The target is a Knr4/Smi1-like domain-containing protein from Pseudomonas.

Target sequence: MSMYLDYQNAKGKGSLIDRMIPISPNDEAAIRALYPAIPADYIDFLLTVGAGEIGDAAFELYSGPVEPEEIYGDSDGVENVLLIGDDLQGYNVGYDIDTWNVVEIDPTNRRTRKVASNFESFIRALVTTYS

Starting nanobody, numbered sequentially along the chain: QVQLVESGGGLVQAGGSLRLSCAASGFSLSSDNVRWYRQAPGKEREWVAAISGSTGTQYYADSVKGRFTISRDNAKNTVYLQMNSLKPEDTAVYYCNVPDQDGSSLVQAYWGQGTQVTVSA

Computed backbone of the complex, before any changes:
């Protein structure tokens, strides 16, 4: 049973998550093959609510984790991070793969700051903030 | 085949202008958030600008505000970066990027090959 039934019920009714598109079971399988420890609350959200833009360009949640090299061209200072989205203003959000805390990455120095202990807490706080 | 192709780079004198293009094939940019990055030799890749797919809101790094303009032409499936008042420190390879691959079996970010911009003193 999904932990996001409230969001699923709100979809299509003028909510911040209306534009989000669920990933496919094939996408889920690809993610789990690459990252077997990926947290279930993140995958549940991608499968049942989706990926893409939250609100009026407040944040973009990627359809799967992205290696730091794909965004930064290298992983210096962020070797333990998997990126999951960004704010369209240079700040990425990702997982610290040692702890699976959600962190924000400052683009000017690549320092990380914990923003939540898990994805569910992160995403619910984000949606509440921009409501 | 899914591709982003950057073009429009070149050699210009300081104070000059260039318009970069980021053209997509194999997928639509019309609802995607598109980001421009640049990377000078021996430096970290730096975020430059972004445009929202849903609202058209434009975002700029402090170093380029007032000089660069990002825009979107959905009919041409292309995002542009108009670069005015160019400075030698703008010299870099410029990349456009869409990290999300909606409608694809891949979860990896899309990157183009980049386009070189060289600004001479």
């Amino acid at each position: 049973m999904s932990m996001y039934l409230d969001y699923q019920n709100a979809k299509g009714k003028g909510s911040l998550i209306d534009r989000m598109i669920p990933i496919s079971p094939n996408d889920e399988a690809a993610i789990r093959a690459l990252y077997p420890a990926i947290p279930a609350d993140y995958i549940d959200f991608l499968l049942t609510v989706g990926a893409g833009e939250i609100g009026d360009a407040a944040f973009e949640l990627y359809s799967g984790p992205v290696e730091p090299e794909e965004i930064y061209g290298d992983s210096d200072g962020v070797e333990n991070v998997l990126l999951i989205g960004d704010d369209l203003q240079g700040y990425n959000v990702g997982y610290d793969i040692d702890t699976w805390n959600v962190v924000e990455i400052d683009p000017t120095n690549r320092r990380t700051r914990k923003v939540a202990s898990n994805f569910e807490s992160f995403i619910r706080a984000l949606v509440t903030t921009y409501s | 085949q899914v591709q982003l192709v950057e073009s429009g780079g070149g050699l210009v004198q300081a104070g000059g202008s260039l318009r970069l293009s980021c053209a997509a094939s194999g997928f639509s940019l019309s609802s995607d958030n598109v980001r421009w990055y640049r990377q000078a030799p021996g430096k970290e890749r730096e975020w430059v600008a972004a445009i929202s797919g849903s609202t058209g809101t434009q975002y700029y790094a402090d170093s380029v505000k007032g000089r660069f303009t990002i825009s979107r032409d959905n009919a041409k499936n292309t995002v542009y970066l108009q670069m005015n008042s160019l400075k030698p420190e703008d010299t870099a390879v410029y990349y456009c990027n869409v990290p999300d691959q909606d409608g694809s079996s891949l979860v990896q970010a899309y990157w183009g090959q980049g386009t070189q911009v060289t600004v001479s003193a």

Nothing here has been measured at the bench: the structures and all effects on binding are computed predictions.

The first mutant carries S105E, in CDR3 of the binder, where the serine has no steady contact with the target. The substitution is predicted to be tolerated, without benefit, and the starting design remains the current lead. The glutamate finds no lasting partner either, which probably explains why its charge matters so little. Elsewhere, binder Y59 comes to rest against target A57.

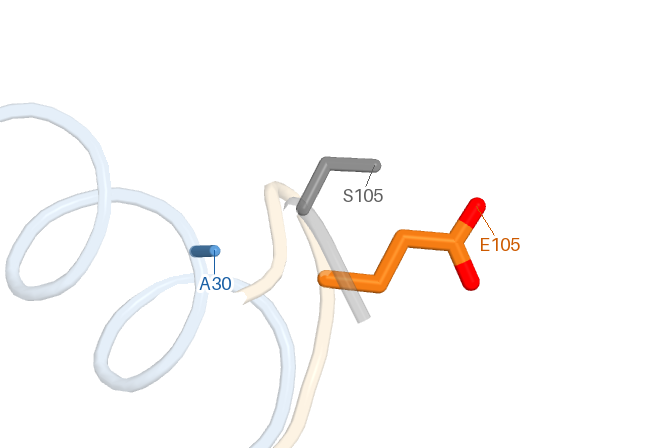
S105E is shown near target A30, with the old binder laid onto the new pose, the old side chain in gray, the new one in orange and the target residue in blue. In every panel, a dashed line is a polar contact in that particular model; a bond that most other predictions lack is treated as absent in the text.

N33R/R35G alters two CDR1 residues. Binder N33 hydrogen-bonds to target E60 and lies against L88, while binder R35 forms salt bridges with target E60 and D86. By the score this mutant is far inferior, and it is set aside. It cannot be placed on the target with confidence, so its contacts are unknown. An arginine at 33 apparently cannot stand in for the one removed from 35, although the harm cannot be divided between the two substitutions.

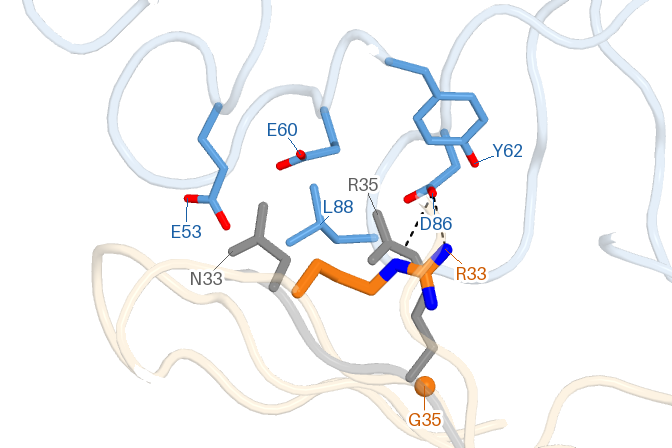
N33R/R35G is shown with target E53, E60, Y62, D86 and L88.

In R35I/D102L, hydrophobic residues replace the arginine that bridges to target E60 and D86 and a CDR3 aspartate that has no steady contact. The pair is predicted to be severely damaging and is dropped. Again no reliable complex emerges. Isoleucine offers neither charge nor hydrogen bonds to the target's carboxylates, making R35I the likelier cause, though a contribution from D102L cannot be excluded.

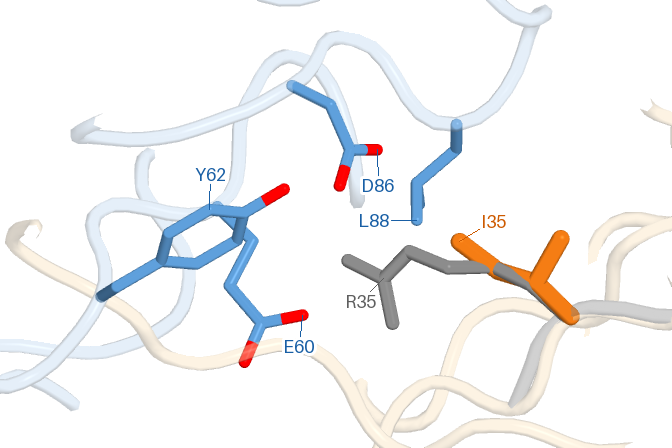
R35I is shown with target E60, Y62, D86 and L88, with the mutant laid onto the earlier design's pose.

D100Y replaces a CDR3 aspartate that lies against target Y62 and S63 and hydrogen-bonds to both the backbone and the side chain of S63. The score leaves the mutant level with the current lead, which stays. The tyrosine makes no steady contact, and binder S54 loses touch with target R19, while binder V107 gains contact with target S63. The aspartate's hydrogen bonds may be worth little, as is common where water can satisfy the same groups.

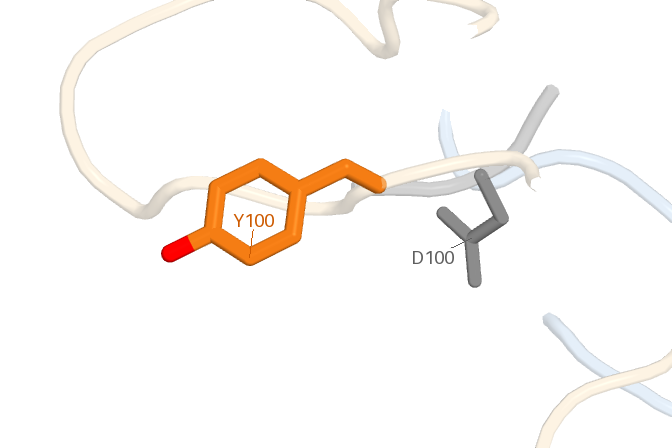
D100Y is shown with the old binder laid onto the new pose and no target residue near enough to draw.

S31I changes a CDR1 serine with no lasting partner on the target. It is predicted to be tolerated but brings no gain and is not kept. The isoleucine is equally unengaged, so its added hydrophobic surface presumably goes unused.

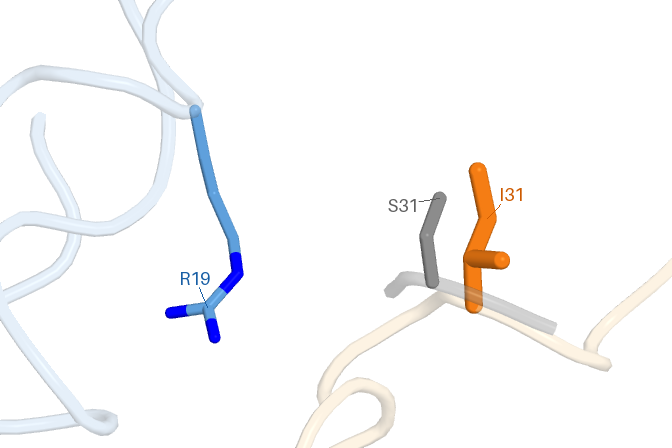
S31I is shown near target R19.

D100H returns to the binder aspartate that touches target Y62 and hydrogen-bonds to S63. This mutant is neither superior nor inferior by the score, and the current lead stands. Like tyrosine, histidine holds no steady contact here, and binder V107 again meets target S63. Two different replacements now suggest that the aspartate's interactions are dispensable or easily offset.

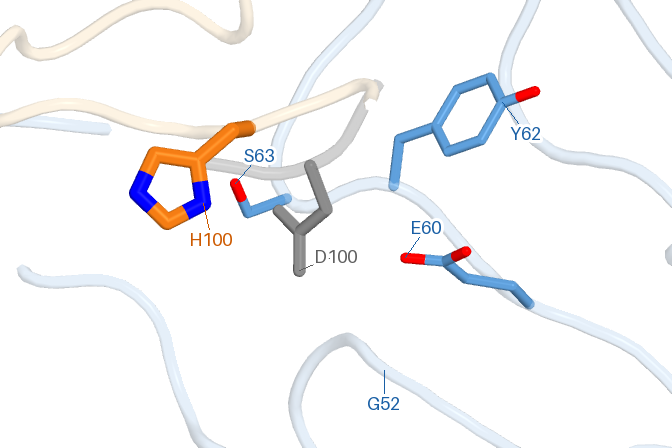
D100H is shown with target G52, E60, Y62 and S63.

G53Q/S104G adds a side chain in CDR2 and removes one in CDR3. Binder G53 only grazes target E53, as binder S104 does target D27. The combination is predicted to be neutral and is not adopted. Both new residues stay at the fringe of the interface, where there seems to be room for variation, and binder V107 picks up a contact with target S63.

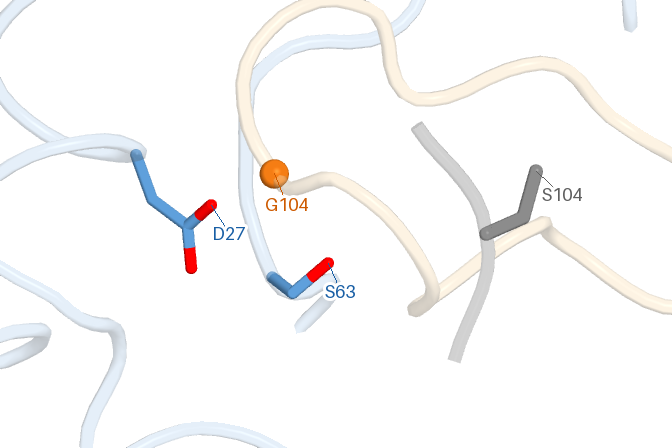
S104G is shown with target D27 and S63, with the old binder laid onto the new pose.

P99Y puts an aromatic ring in place of a CDR3 proline that rests against target Y62 and I71. The prediction is that it is tolerated and no more, so the starting design still leads. The tyrosine keeps both contacts and adds a hydrogen bond to target Y62. Nearby, binder V107 gains contact with target S63, while binder D100 loses its hydrogen bond to that serine's side chain. Gains and losses may roughly cancel.

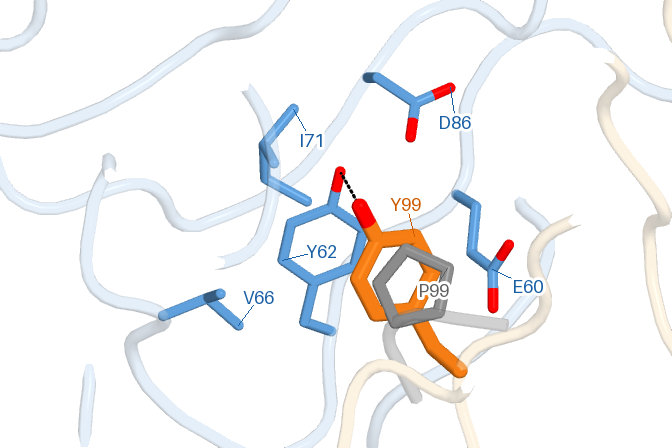
P99Y is shown with target E60, Y62, V66, I71 and D86.

D102V exchanges the unengaged CDR3 aspartate for a small, branched hydrophobic residue. The mutant is superior by the score and becomes the current lead. The valine settles against target I21, A51 and G52. This small nonpolar patch has little to offer a carboxylate, which is costly to strip of water, whereas valine can plausibly bury its methyl groups there.

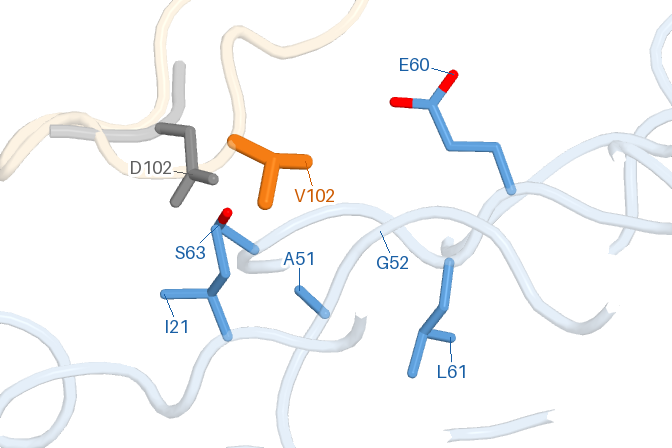
D102V is shown with target I21, A51, G52, E60, L61 and S63.

On the D102V background, R35S changes only the binder arginine that pairs with target E60 and D86. The substitution is predicted to be highly damaging and is rejected. No trustworthy binding arrangement is found. Since nothing else was altered, replacing this arginine is enough to undo the modelled complex. Glycine, isoleucine and serine all lack its reach and positive charge, so loss of the salt bridges is a likely common cause in all three mutants.

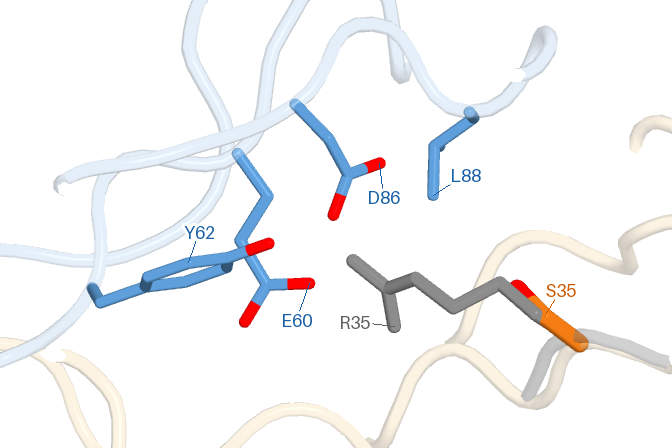
R35S is shown with target E60, Y62, D86 and L88, with the mutant laid onto the earlier design's pose.

A50L/V107T enlarges a CDR2 alanine that touches target L88 and introduces a hydroxyl at a CDR3 valine lying along target S63 and G64. The result is markedly inferior by the score, and neither substitution is kept. The leucine still touches L88, but the threonine has no steady contact. Binder W47 also parts from target L88, and binder N33 loses its contact and hydrogen bond with target E53. Leucine may crowd its neighbors, threonine may loosen CDR3, or both may contribute.

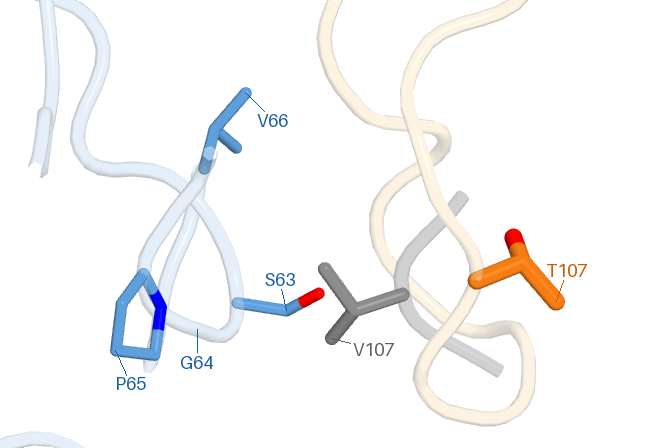
V107T is shown with target S63, G64, P65 and V66.

V102T swaps a methyl group for a hydroxyl on the binder valine that sits against target I21, A51 and G52. It is predicted to be damaging, so valine stays. The threonine leaves that patch and merely brushes target S63, while binder W47 loses contact with target L88. Because the two side chains are nearly the same shape, the comparison points to nonpolar character as the useful property at 102.

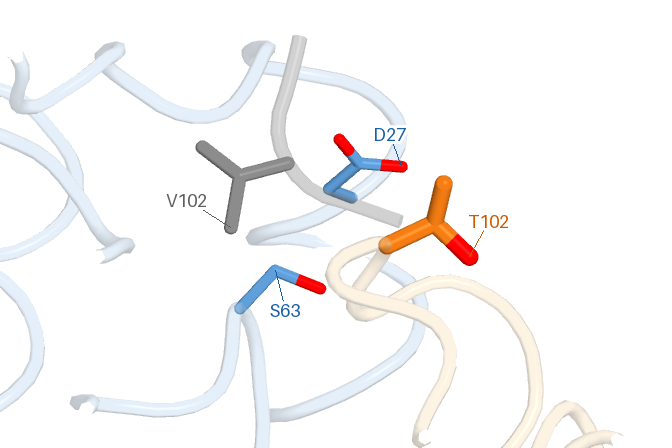
V102T is shown with target D27 and S63, with the old binder laid onto the new pose.

P99V/V107P exchanges a proline and a valine within CDR3. Binder P99 touches target Y62 and I71, and binder V107 touches target S63 and G64. By the score the mutant is far superior, and it becomes the current lead, with D102V retained. V99 keeps only the Y62 contact, while P107 covers S63 and G64 and extends to target V66.

Other parts of the loop now engage: binder Q101 hydrogen-bonds to target D27 and S63, and binder L106 meets I31 on a target helix. Lost are the hydrogen bond from binder N33 to target E53 and the close contacts of binder E44 and T55 with target R110 and D56, respectively. Proline restricts the backbone, so moving it may favor a loop shape that fits the target better. Neither substitution can be credited alone.

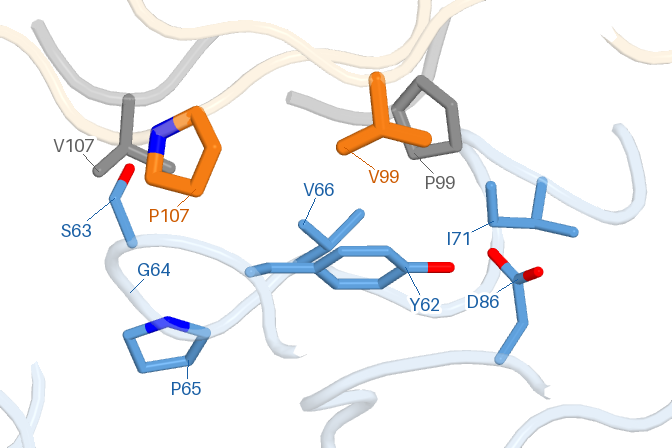
P99V/V107P is shown with target Y62, S63, G64, P65, V66, I71 and D86.

Y59R replaces a CDR2 tyrosine that lies against target A58, L88 and Q89. The substitution is predicted to be advantageous and joins the current lead. Arginine keeps the Q89 contact and hydrogen-bonds to the backbone of target D56 and A57. Binder T55 and T57 also gain hydrogen bonds to target D56, with T55 lying against it once more. A long, positive hydrogen-bond donor probably suits the carbonyls of this acidic loop and may help align it with the threonines.

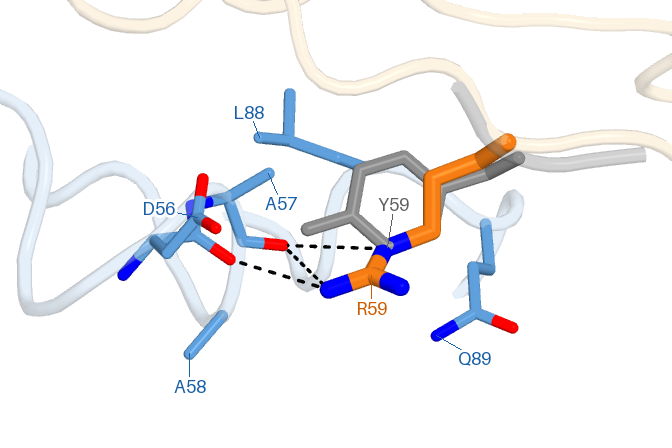
Y59R is shown with target D56, A57, A58, L88 and Q89.

S52K places a long, positive side chain at a CDR2 serine that hydrogen-bonds to target E53. The mutant proves far inferior by the score and is discarded. The lysine lies along target E53 and L88 and hydrogen-bonds to the backbone of G55 and A57, and binder W47 gains a hydrogen bond to the backbone of target L88. However, the serine's bond to E53 is gone, as is the hold of binder T55 and T57 on target D56. The larger residue seems to disrupt a polar network worth more than the contacts it adds.

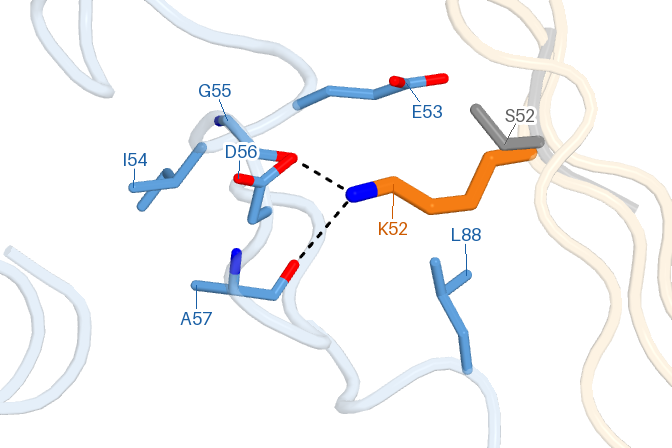
S52K is shown with target E53, I54, G55, D56, A57 and L88.

V99I/S105D alters the binder valine against target Y62 and a CDR3 serine that now skims target N26, D27 and A30. The pair is predicted to be tolerated without advantage, leaving the current lead in place. Isoleucine keeps the Y62 contact, and binder R35 gains one with target L88. The aspartate touches target A30 but sits near the like charge of D27, so repulsion may offset any improvement in fit.

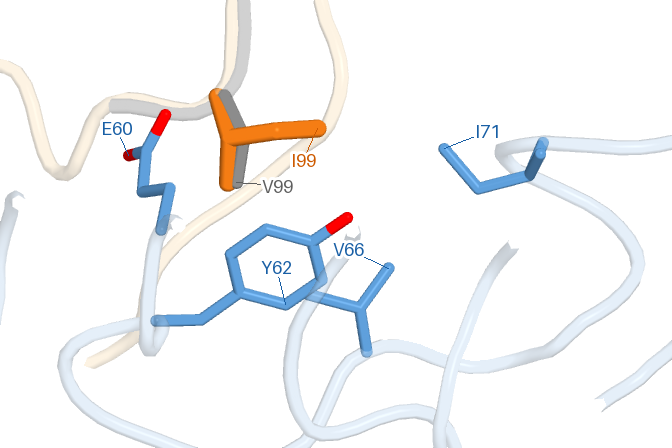
V99I is shown with target E60, Y62, V66 and I71.

The best design overall is Y59R/P99V/D102V/V107P. It is far superior to the starting nanobody by the score, and its interface is predicted with confidence.

Final sequence: QVQLVESGGGLVQAGGSLRLSCAASGFSLSSDNVRWYRQAPGKEREWVAAISGSTGTQRYADSVKGRFTISRDNAKNTVYLQMNSLKPEDTAVYYCNVVDQVGSSLPQAYWGQGTQVTVSA

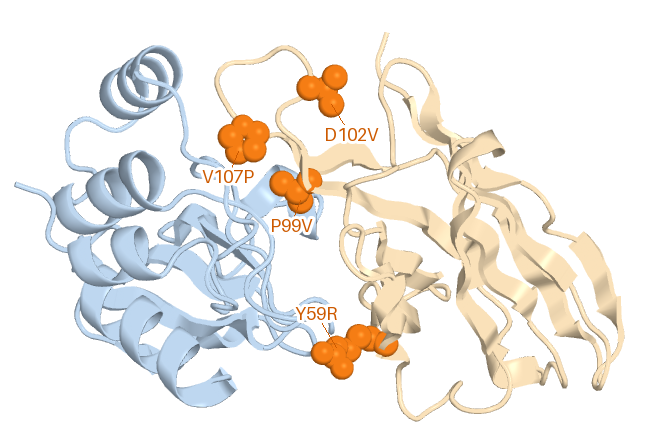
The whole final complex is shown with the target in pale blue, the binder in pale orange and the side chains that differ from the start as orange spheres.

The predictions favor a binder that meets this target's acidic surface with well-placed donors. Foremost is arginine at 35, paired with target E60 and D86. In CDR2 they favor arginine at 59 for the backbone of target D56 and A57, and a small serine at 52 for target E53, with binder T55 and T57 free to bond to target D56. Alongside, binder W47 and A50 cover target L88.

In CDR3 they favor valine at 99 together with proline at 107, against target Y62, S63, G64 and V66, with binder Q101 and L106 reaching the helix that bears target D27 and I31. Nonpolar valine is preferred to aspartate or threonine at 102, although it is not among the steady contacts of the final model. Binder positions 31, 53, 100, 104 and 105 accept the substitutions tried, without gain. The predictions argue against removing R35, putting lysine at 52, or combining a larger residue at 50 with a polar one at 107.